# Designing a minibinder for an IrrE N-terminal-like protein

The target, an IrrE N-terminal-like domain-containing protein from the Parcubacteria group: MRKSEPHLRANVGGARNIARKLLKDAQITEVPVNLRKVLDYLKTRHDLEIWRFPFKEMDGMLVTIDGQPTIGFNPDTSWVRRRFTIAHEIGHFLMGHTCNSNENAEAEAGQFAAELLMPLAFLKVDFPNEPDLEKLSYRYIVSKEALTWHLMDCRLI

The starting 90-residue binder: MSILSKALKKSGKKFTAKELLKILRAFLKDDSEVAKIIVDVYEKLSDENKEYSQEEFMDIFVYVFRLLRENGLVEKVDINDFHFEKKKKD

Modelled complex:
């Protein structure tokens, strides 16, 4: 873990694996993924704080303030969007992305968030039993767009 | 993808204090207390001849967030509390 590879080794497949490990370690066994339970686990291992920030055009950001890693999010967004935003910033935190992150880091954080909130292990069961994307989006508490994109990425559709 | 990250990457240039002020005003609420903090930070950048790198701008951005916290303009979320979305419905 600390003996890091060069920063050129980050990739989207790694992002999904990190999300799956987090779900396992946080003992997530059902959907919708209980993000509070995930955060409770993370706080046993890390000094991570989550704050409402007065954002206008940002949904969220990971910043370190006086040595304190902090997820700031926009409280004026929908619950579905806030869940994805917080998951996205958790991804940045766990993958060691800095505030100068690039498009690759953003893609990795998006892949992490998608897998965290829509774990493939659950989708493999739920999608064949109920292929109604609107109903599934309610079950997972994600946008229909995010669900559709993730199903395509996972080759279930 | 963060709008801030895209703006800094695409510019590829150093920033003046006035440009930093404009960017901060774009990303934060038009709340009067928030605006006052942004102006106060801008005034501390009174070295008008200095151009700021992307890294230096991000340090200033983080400093703004610290001031917001010190002035009670951010709110910590208690993870054991269901009020992630603490905003009341209108």

The site centers on a target strand, E49 to R52, and the following loop, F53 to M58. Initially, binder residues 75 and 77 pair with the strand, the stretch around 27 to 30 follows the loop, and helix 4 meets nearby hydrophobic side chains. All structures and binding outcomes here are computed, not measured. Each design is made from, and compared with, the parent, the best binder so far.

## The target loop and strand

Problem: Does F to L at position 27 strengthen or weaken the complex?

Solution: It is predicted to strengthen it. At the end of binder helix 2, F27 makes a backbone hydrogen bond to target K56. Leucine keeps that bond, adds one to E57 and rests against M58, perhaps because it lets the backbones settle closer. Binder F82 also reaches target L39. This design becomes the parent.

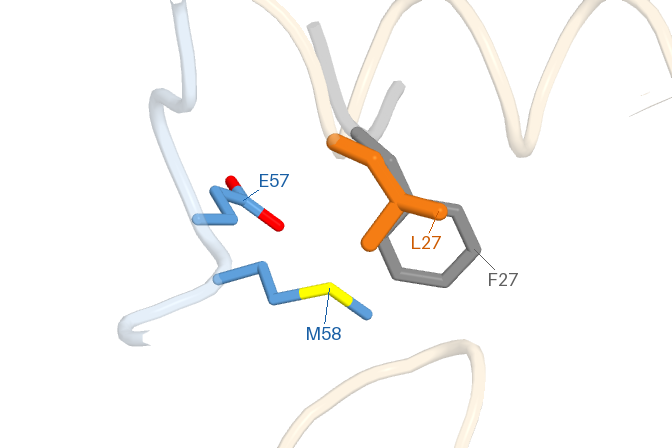
F to L at position 27 near target E57 and M58, with the old side chain gray, the new one orange and target residues blue. The close-ups each come from a single predicted structure, whose polar contacts are dashed; the description keeps to bonds found in a majority of the models.

Problem: With V to I at position 77, is binding stronger or weaker?

Solution: Weaker, in the prediction. Binder V77, in a loop, pairs its backbone with target I50 and nestles among I50, W51, R52 and F73. Isoleucine keeps the pairing but loses W51 and R52, suggesting that its extra carbon fits poorly. The parent stays.

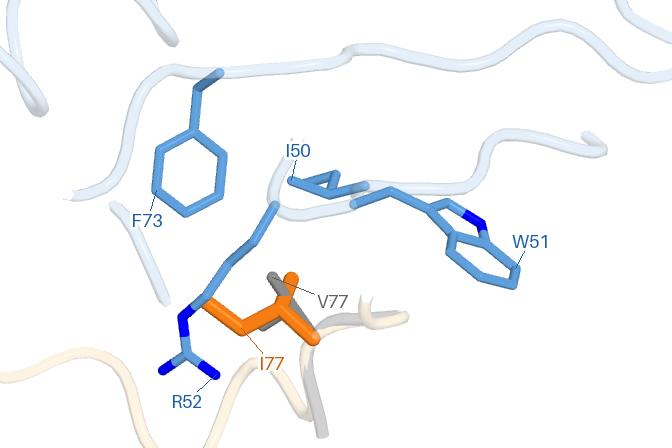
V to I at position 77, with target I50, W51, R52 and F73.

Problem: Might A to I at position 7, L to F at 8 and L to F at 28 wreck binding?

Solution: No, predicted binding is about unchanged. The two helix 1 positions have little contact with the target before or after. In the binder loop, F28 keeps leucine's contact with target F55 and adds P54, while binder F65 loses F55. The edits are not kept.

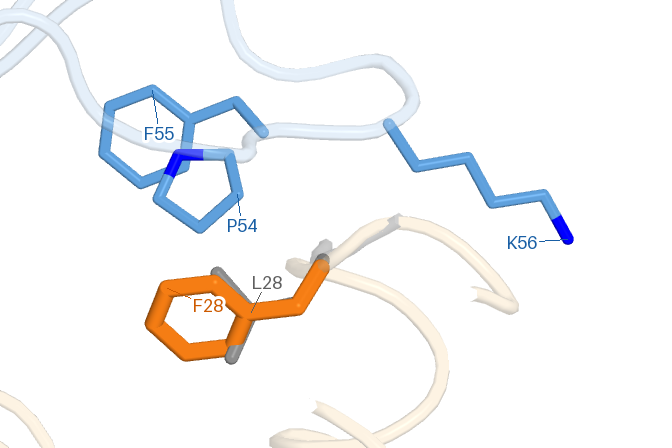
L to F at position 28, with target P54, F55 and K56.

Problem: Do D to P at position 30, Q to N at 54 and V to I at 77 strengthen or weaken the complex?

Solution: They are predicted to weaken it greatly. Proline removes the binder loop's salt bridge to target K56 and restricts the backbone. Binder position 54 only grazes target N100 either way, and I77 again loses target W51. The drop exceeds that from I77 alone, so the lost charge may contribute. The parent stands.

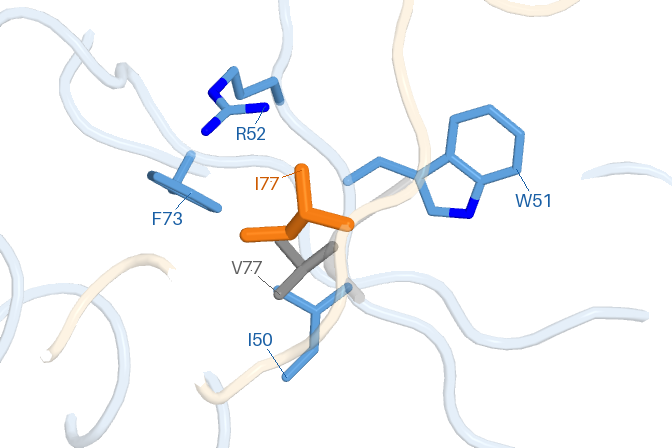
V to I at position 77, beside target I50, W51, R52 and F73.

## The hydrophobic patches and the binder's tail

Problem: Is binding stronger or weaker with V to I at position 34, V to A at 74 and F to M at 82?

Solution: The model says stronger. Binder I34, in helix 3, still meets target P54, and the smaller A74 still meets W51 and F53. In the tail, M82 retains only L39 from phenylalanine's patch of target L35, R36, L39, I50 and I86. Binder F65 and L68 gain target I65 and F53 respectively, so helix 4 may sit better, though no single edit can be credited. All three enter the parent.

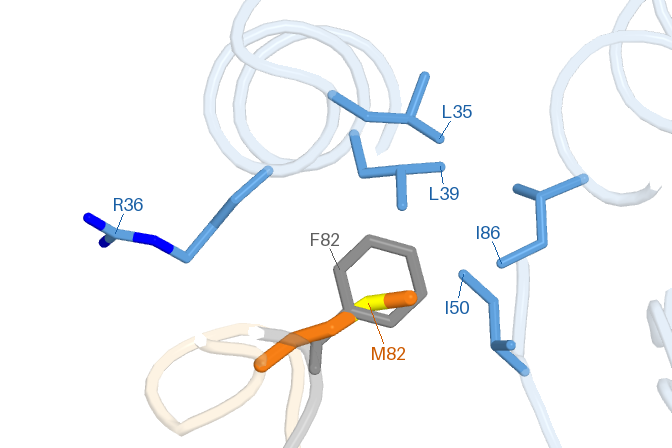
F to M at position 82, with target L35, R36, L39, I50 and I86.

Problem: Should we worry about K to D at position 89?

Solution: No, it seems to leave predicted binding alone. Neither residue at this tail position holds a lasting contact with the target, which probably explains why reversing the charge matters so little. The edit is dropped.

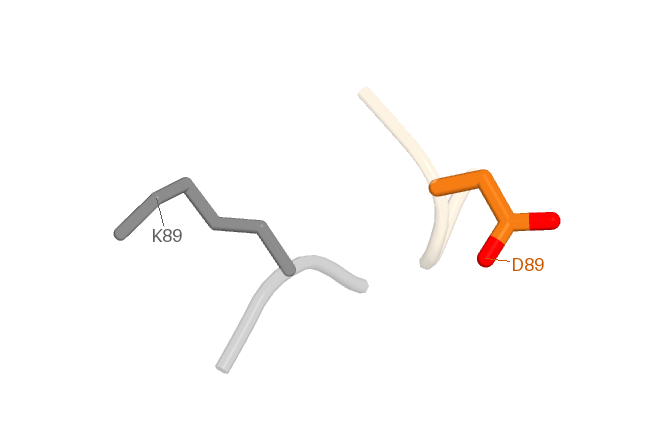
K to D at position 89, with the old binder laid onto the new pose and no target residue close enough to draw.

## Beside the target strand

Problem: Does E to Q at position 75 strengthen or weaken the complex?

Solution: It is predicted to do neither. Binder E75 has both a backbone hydrogen bond and a salt bridge to target R52. Neutral glutamine keeps only the backbone bond, so the charge pair appears dispensable. The parent is unchanged.

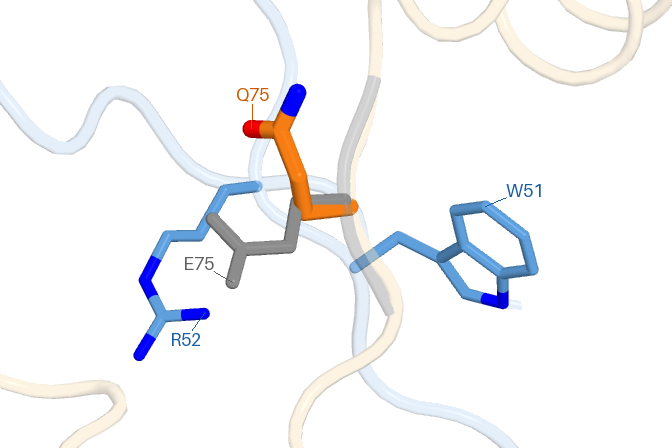
E to Q at position 75, with target W51 and R52.

Problem: For L to Y at position 28, A to F at 74 and E to I at 75, is the word stronger or weaker?

Solution: Much weaker, as predicted. The binder cannot be placed reliably, so its new contacts are unknown. In the parent, L28 meets target F55, A74 meets W51 and F53, and E75 pairs with R52. A large ring at 74 could crowd the target's aromatics, but the cause is not isolated. None is kept.

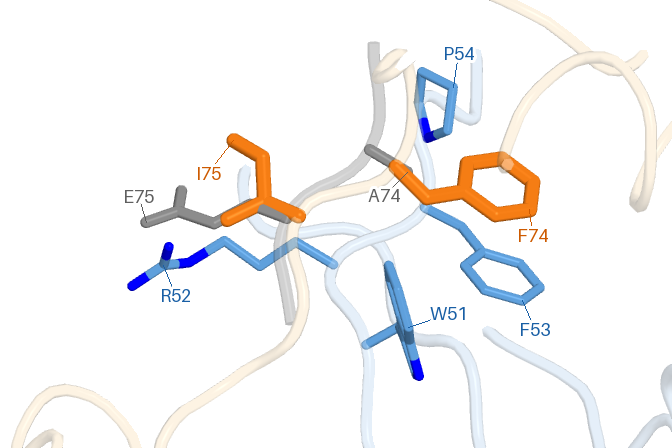
A to F at position 74 and E to I at 75, with target W51, R52, F53 and P54.

## Around target F53, P54 and F55

Problem: Could L to D at position 28, K to W at 29 and F to V at 65 damage binding?

Solution: Yes, it is predicted to worsen sharply. Binder D28 gives up leucine's contact with target F55 and bonds to the P54 backbone instead. W29 loses lysine's hold on target P54 and its salt bridge to D76, while binder L27 loses its bond to K56. The smaller V65 still reaches target F53 and I65. The shifted binder loop is a plausible cause, and the parent stays.

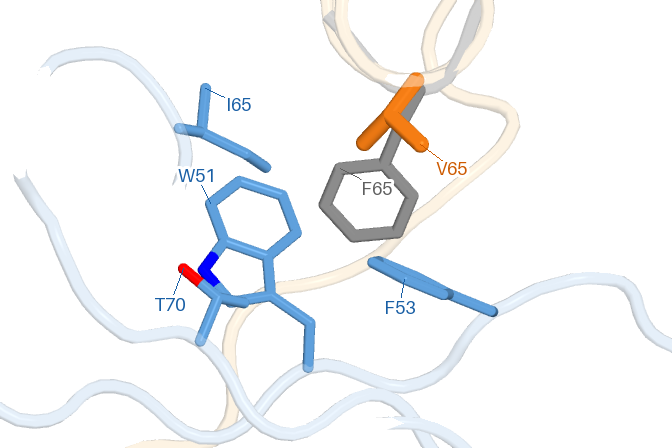
F to V at position 65, with target W51, F53, I65 and T70.

Problem: Do L to K at position 28, I to E at 34 and F to I at 65 strengthen or weaken the complex?

Solution: They weaken it severely in the prediction, leaving no trustworthy placement. Charges replace the hydrophobic residues that meet target F55 and P54, and helix 4 loses its ring against F53. Burying charge is costly and may explain the result. The edits are discarded.

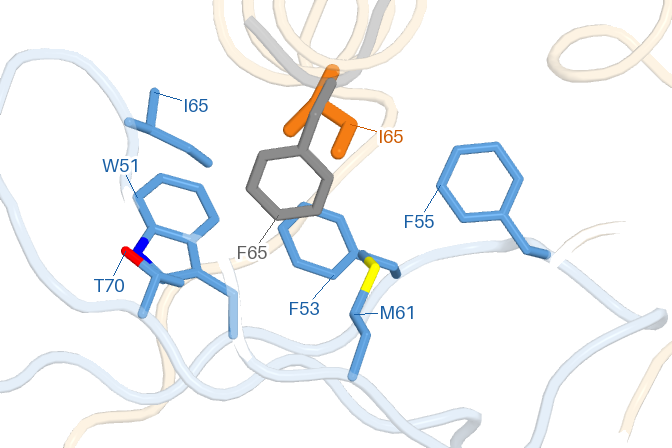
F to I at position 65, with target W51, F53, F55, M61, I65 and T70.

Problem: Stronger or weaker with K to R at position 29, R to Y at 66 and E to Q at 75?

Solution: Neither; predicted binding is about equal. Binder R29 keeps its contacts with target P54 but not the D76 salt bridge. In helix 4, Y66 trades a bridge to target D66 for contact with I65, and Q75 keeps its backbone bond to R52. A new bridge from binder D90 to target R82 may offset some losses. The parent remains.

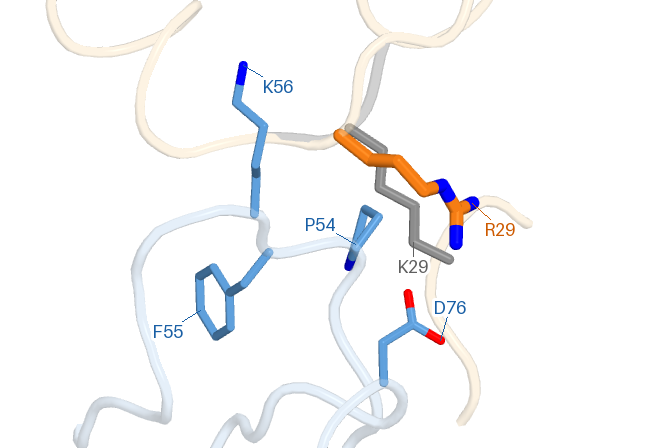
K to R at position 29, with target P54, F55, K56 and D76.

Problem: Are L to F at position 28, V to A at 62 and E to L at 75 cause for concern?

Solution: No, modelled binding hardly moves. Binder F28 again spans target P54 and F55, while A62 only brushes the I65 region that valine contacts. L75 keeps the backbone bond and lies along target R52 in place of the salt bridge. Gains and losses may cancel, and nothing is carried forward.

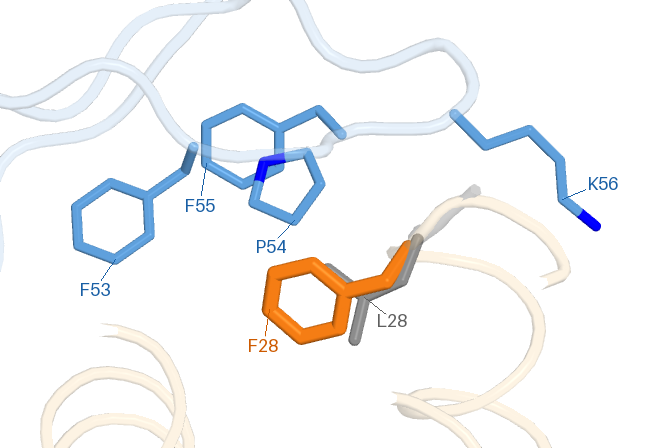
L to F at position 28, with target F53, P54, F55 and K56.

## The M58 side and the strand's edge

Problem: Do L to W at position 27, R to T at 69 and M to F at 82 strengthen or weaken the complex?

Solution: They do neither, by prediction. Binder W27 preserves the K56 backbone bond and M58 contact, so a large ring can fit here. T69 keeps target W51 and swaps I65 for F53, while F82 moves from target L39 to R36 and I86. The parent is retained.

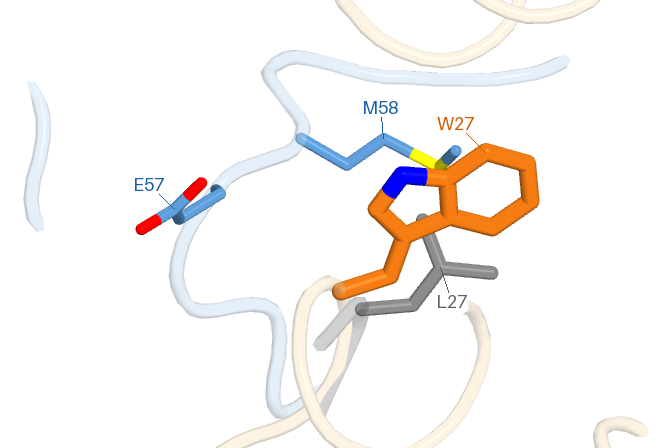
L to W at position 27, with target E57 and M58.

Problem: Which describes I to F at position 34, L to I at 73 and E to S at 75: stronger or weaker?

Solution: Weaker is the prediction. Binder F34 loses target P54, although I73 now reaches it. S75 keeps its backbone pairing and replaces the R52 salt bridge with a hydrogen bond. Binder D30 also loses its bridge to target K56, so the ring at 34 may disturb the neighboring loop. The parent stays.

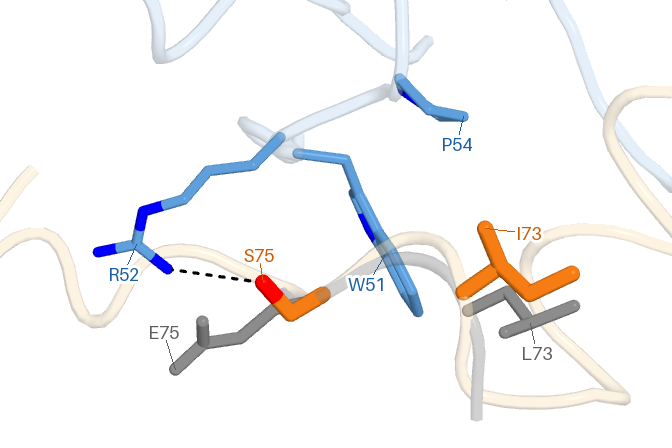
E to S at position 75 and L to I at 73, with target W51, R52 and P54.

Problem: Might L to F at position 8, L to M at 27 and L to M at 68 spoil binding?

Solution: No, it is expected to stay about level. Binder F8 loses only a glancing touch on target C99. Methionine, flexible and similarly hydrophobic, reproduces leucine's contacts with target K56 and M58 from position 27, and with F53 and P54 from 68. These edits are not adopted.

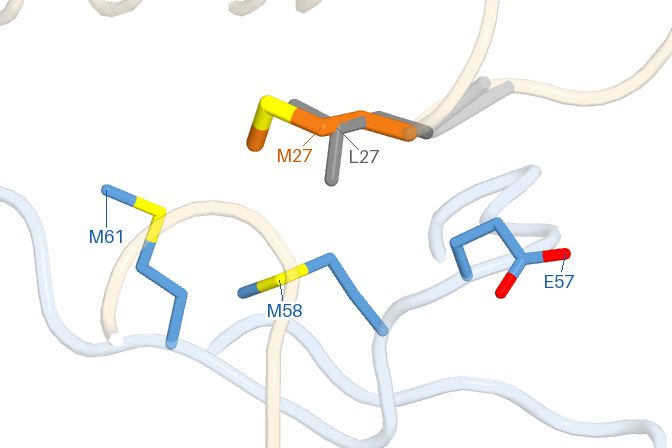
L to M at position 27, with target E57, M58 and M61.

Problem: Do F to I at position 61, E to Q at 75 and E to D at 85 strengthen or weaken the complex?

Solution: They are predicted to strengthen it. Binder I61, in helix 4, loses target M61, Q75 keeps only its backbone bond to R52, and D85 loses a faint contact with W79. Binder L27 gains target F55, but the contacts do not readily explain the improvement. Q75 alone changes little, which points toward the other edits or the combination. All three are kept.

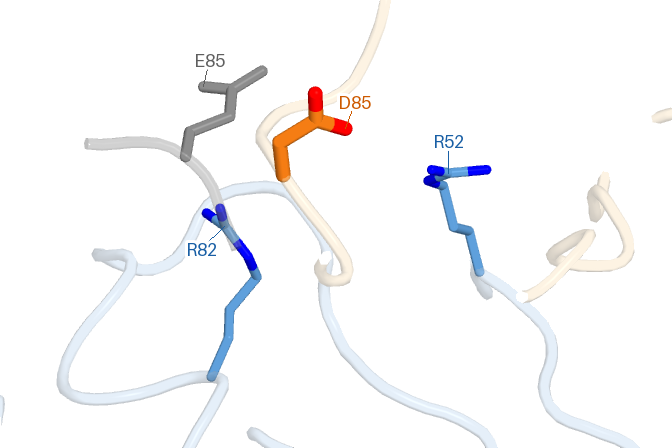
E to D at position 85, with the old binder laid onto the new pose and target R52 and R82 drawn.

## What the target asks of a binder

That last design is the overall best, with a confidently modelled interface and far better predicted binding than the start. It carries L27, I34, I61, A74, Q75, M82 and D85.

Its sequence: MSILSKALKKSGKKFTAKELLKILRALLKDDSEIAKIIVDVYEKLSDENKEYSQEEFMDIIVYVFRLLRENGLAQKVDINDMHFDKKKKD

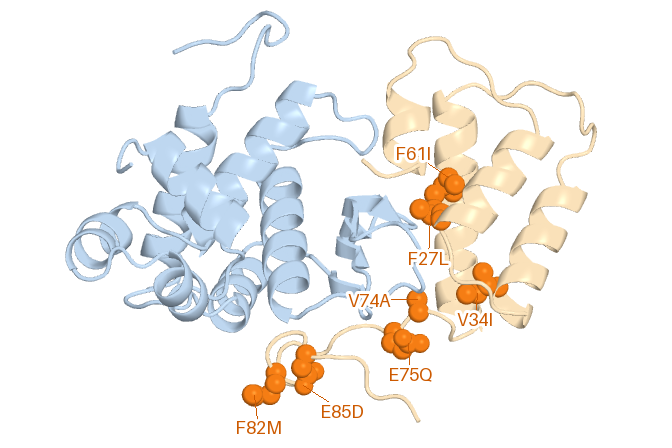
The final complex, with the target pale blue, the binder pale orange and side chains that differ from the start as orange spheres.

The predictions favor backbone pairing along the target's strand and loop, from binder positions 77, 75, 29 and 27 to target I50, R52, P54 and K56 respectively. Valine suits 77 better than isoleucine, while 75 accepts neutral side chains. Leucine beats phenylalanine at 27, where methionine and tryptophan also appear tolerable.

They also favor hydrophobic cover for target W51, F53, P54 and F55: leucine or phenylalanine at binder 28, valine or isoleucine at 34, phenylalanine at 65, leucine or methionine at 68, and a small residue at 74. Lysine or arginine suits 29, D30 supplies a partner for target K56, and binder I79 and F84 cover the target helix around L39.

Avoid isoleucine at 77. On the less certain evidence of combined edits, also avoid charge at 28 or 34, tyrosine at 28, tryptophan at 29, proline at 30, bulky rings at 34 or 74, and smaller residues at 65.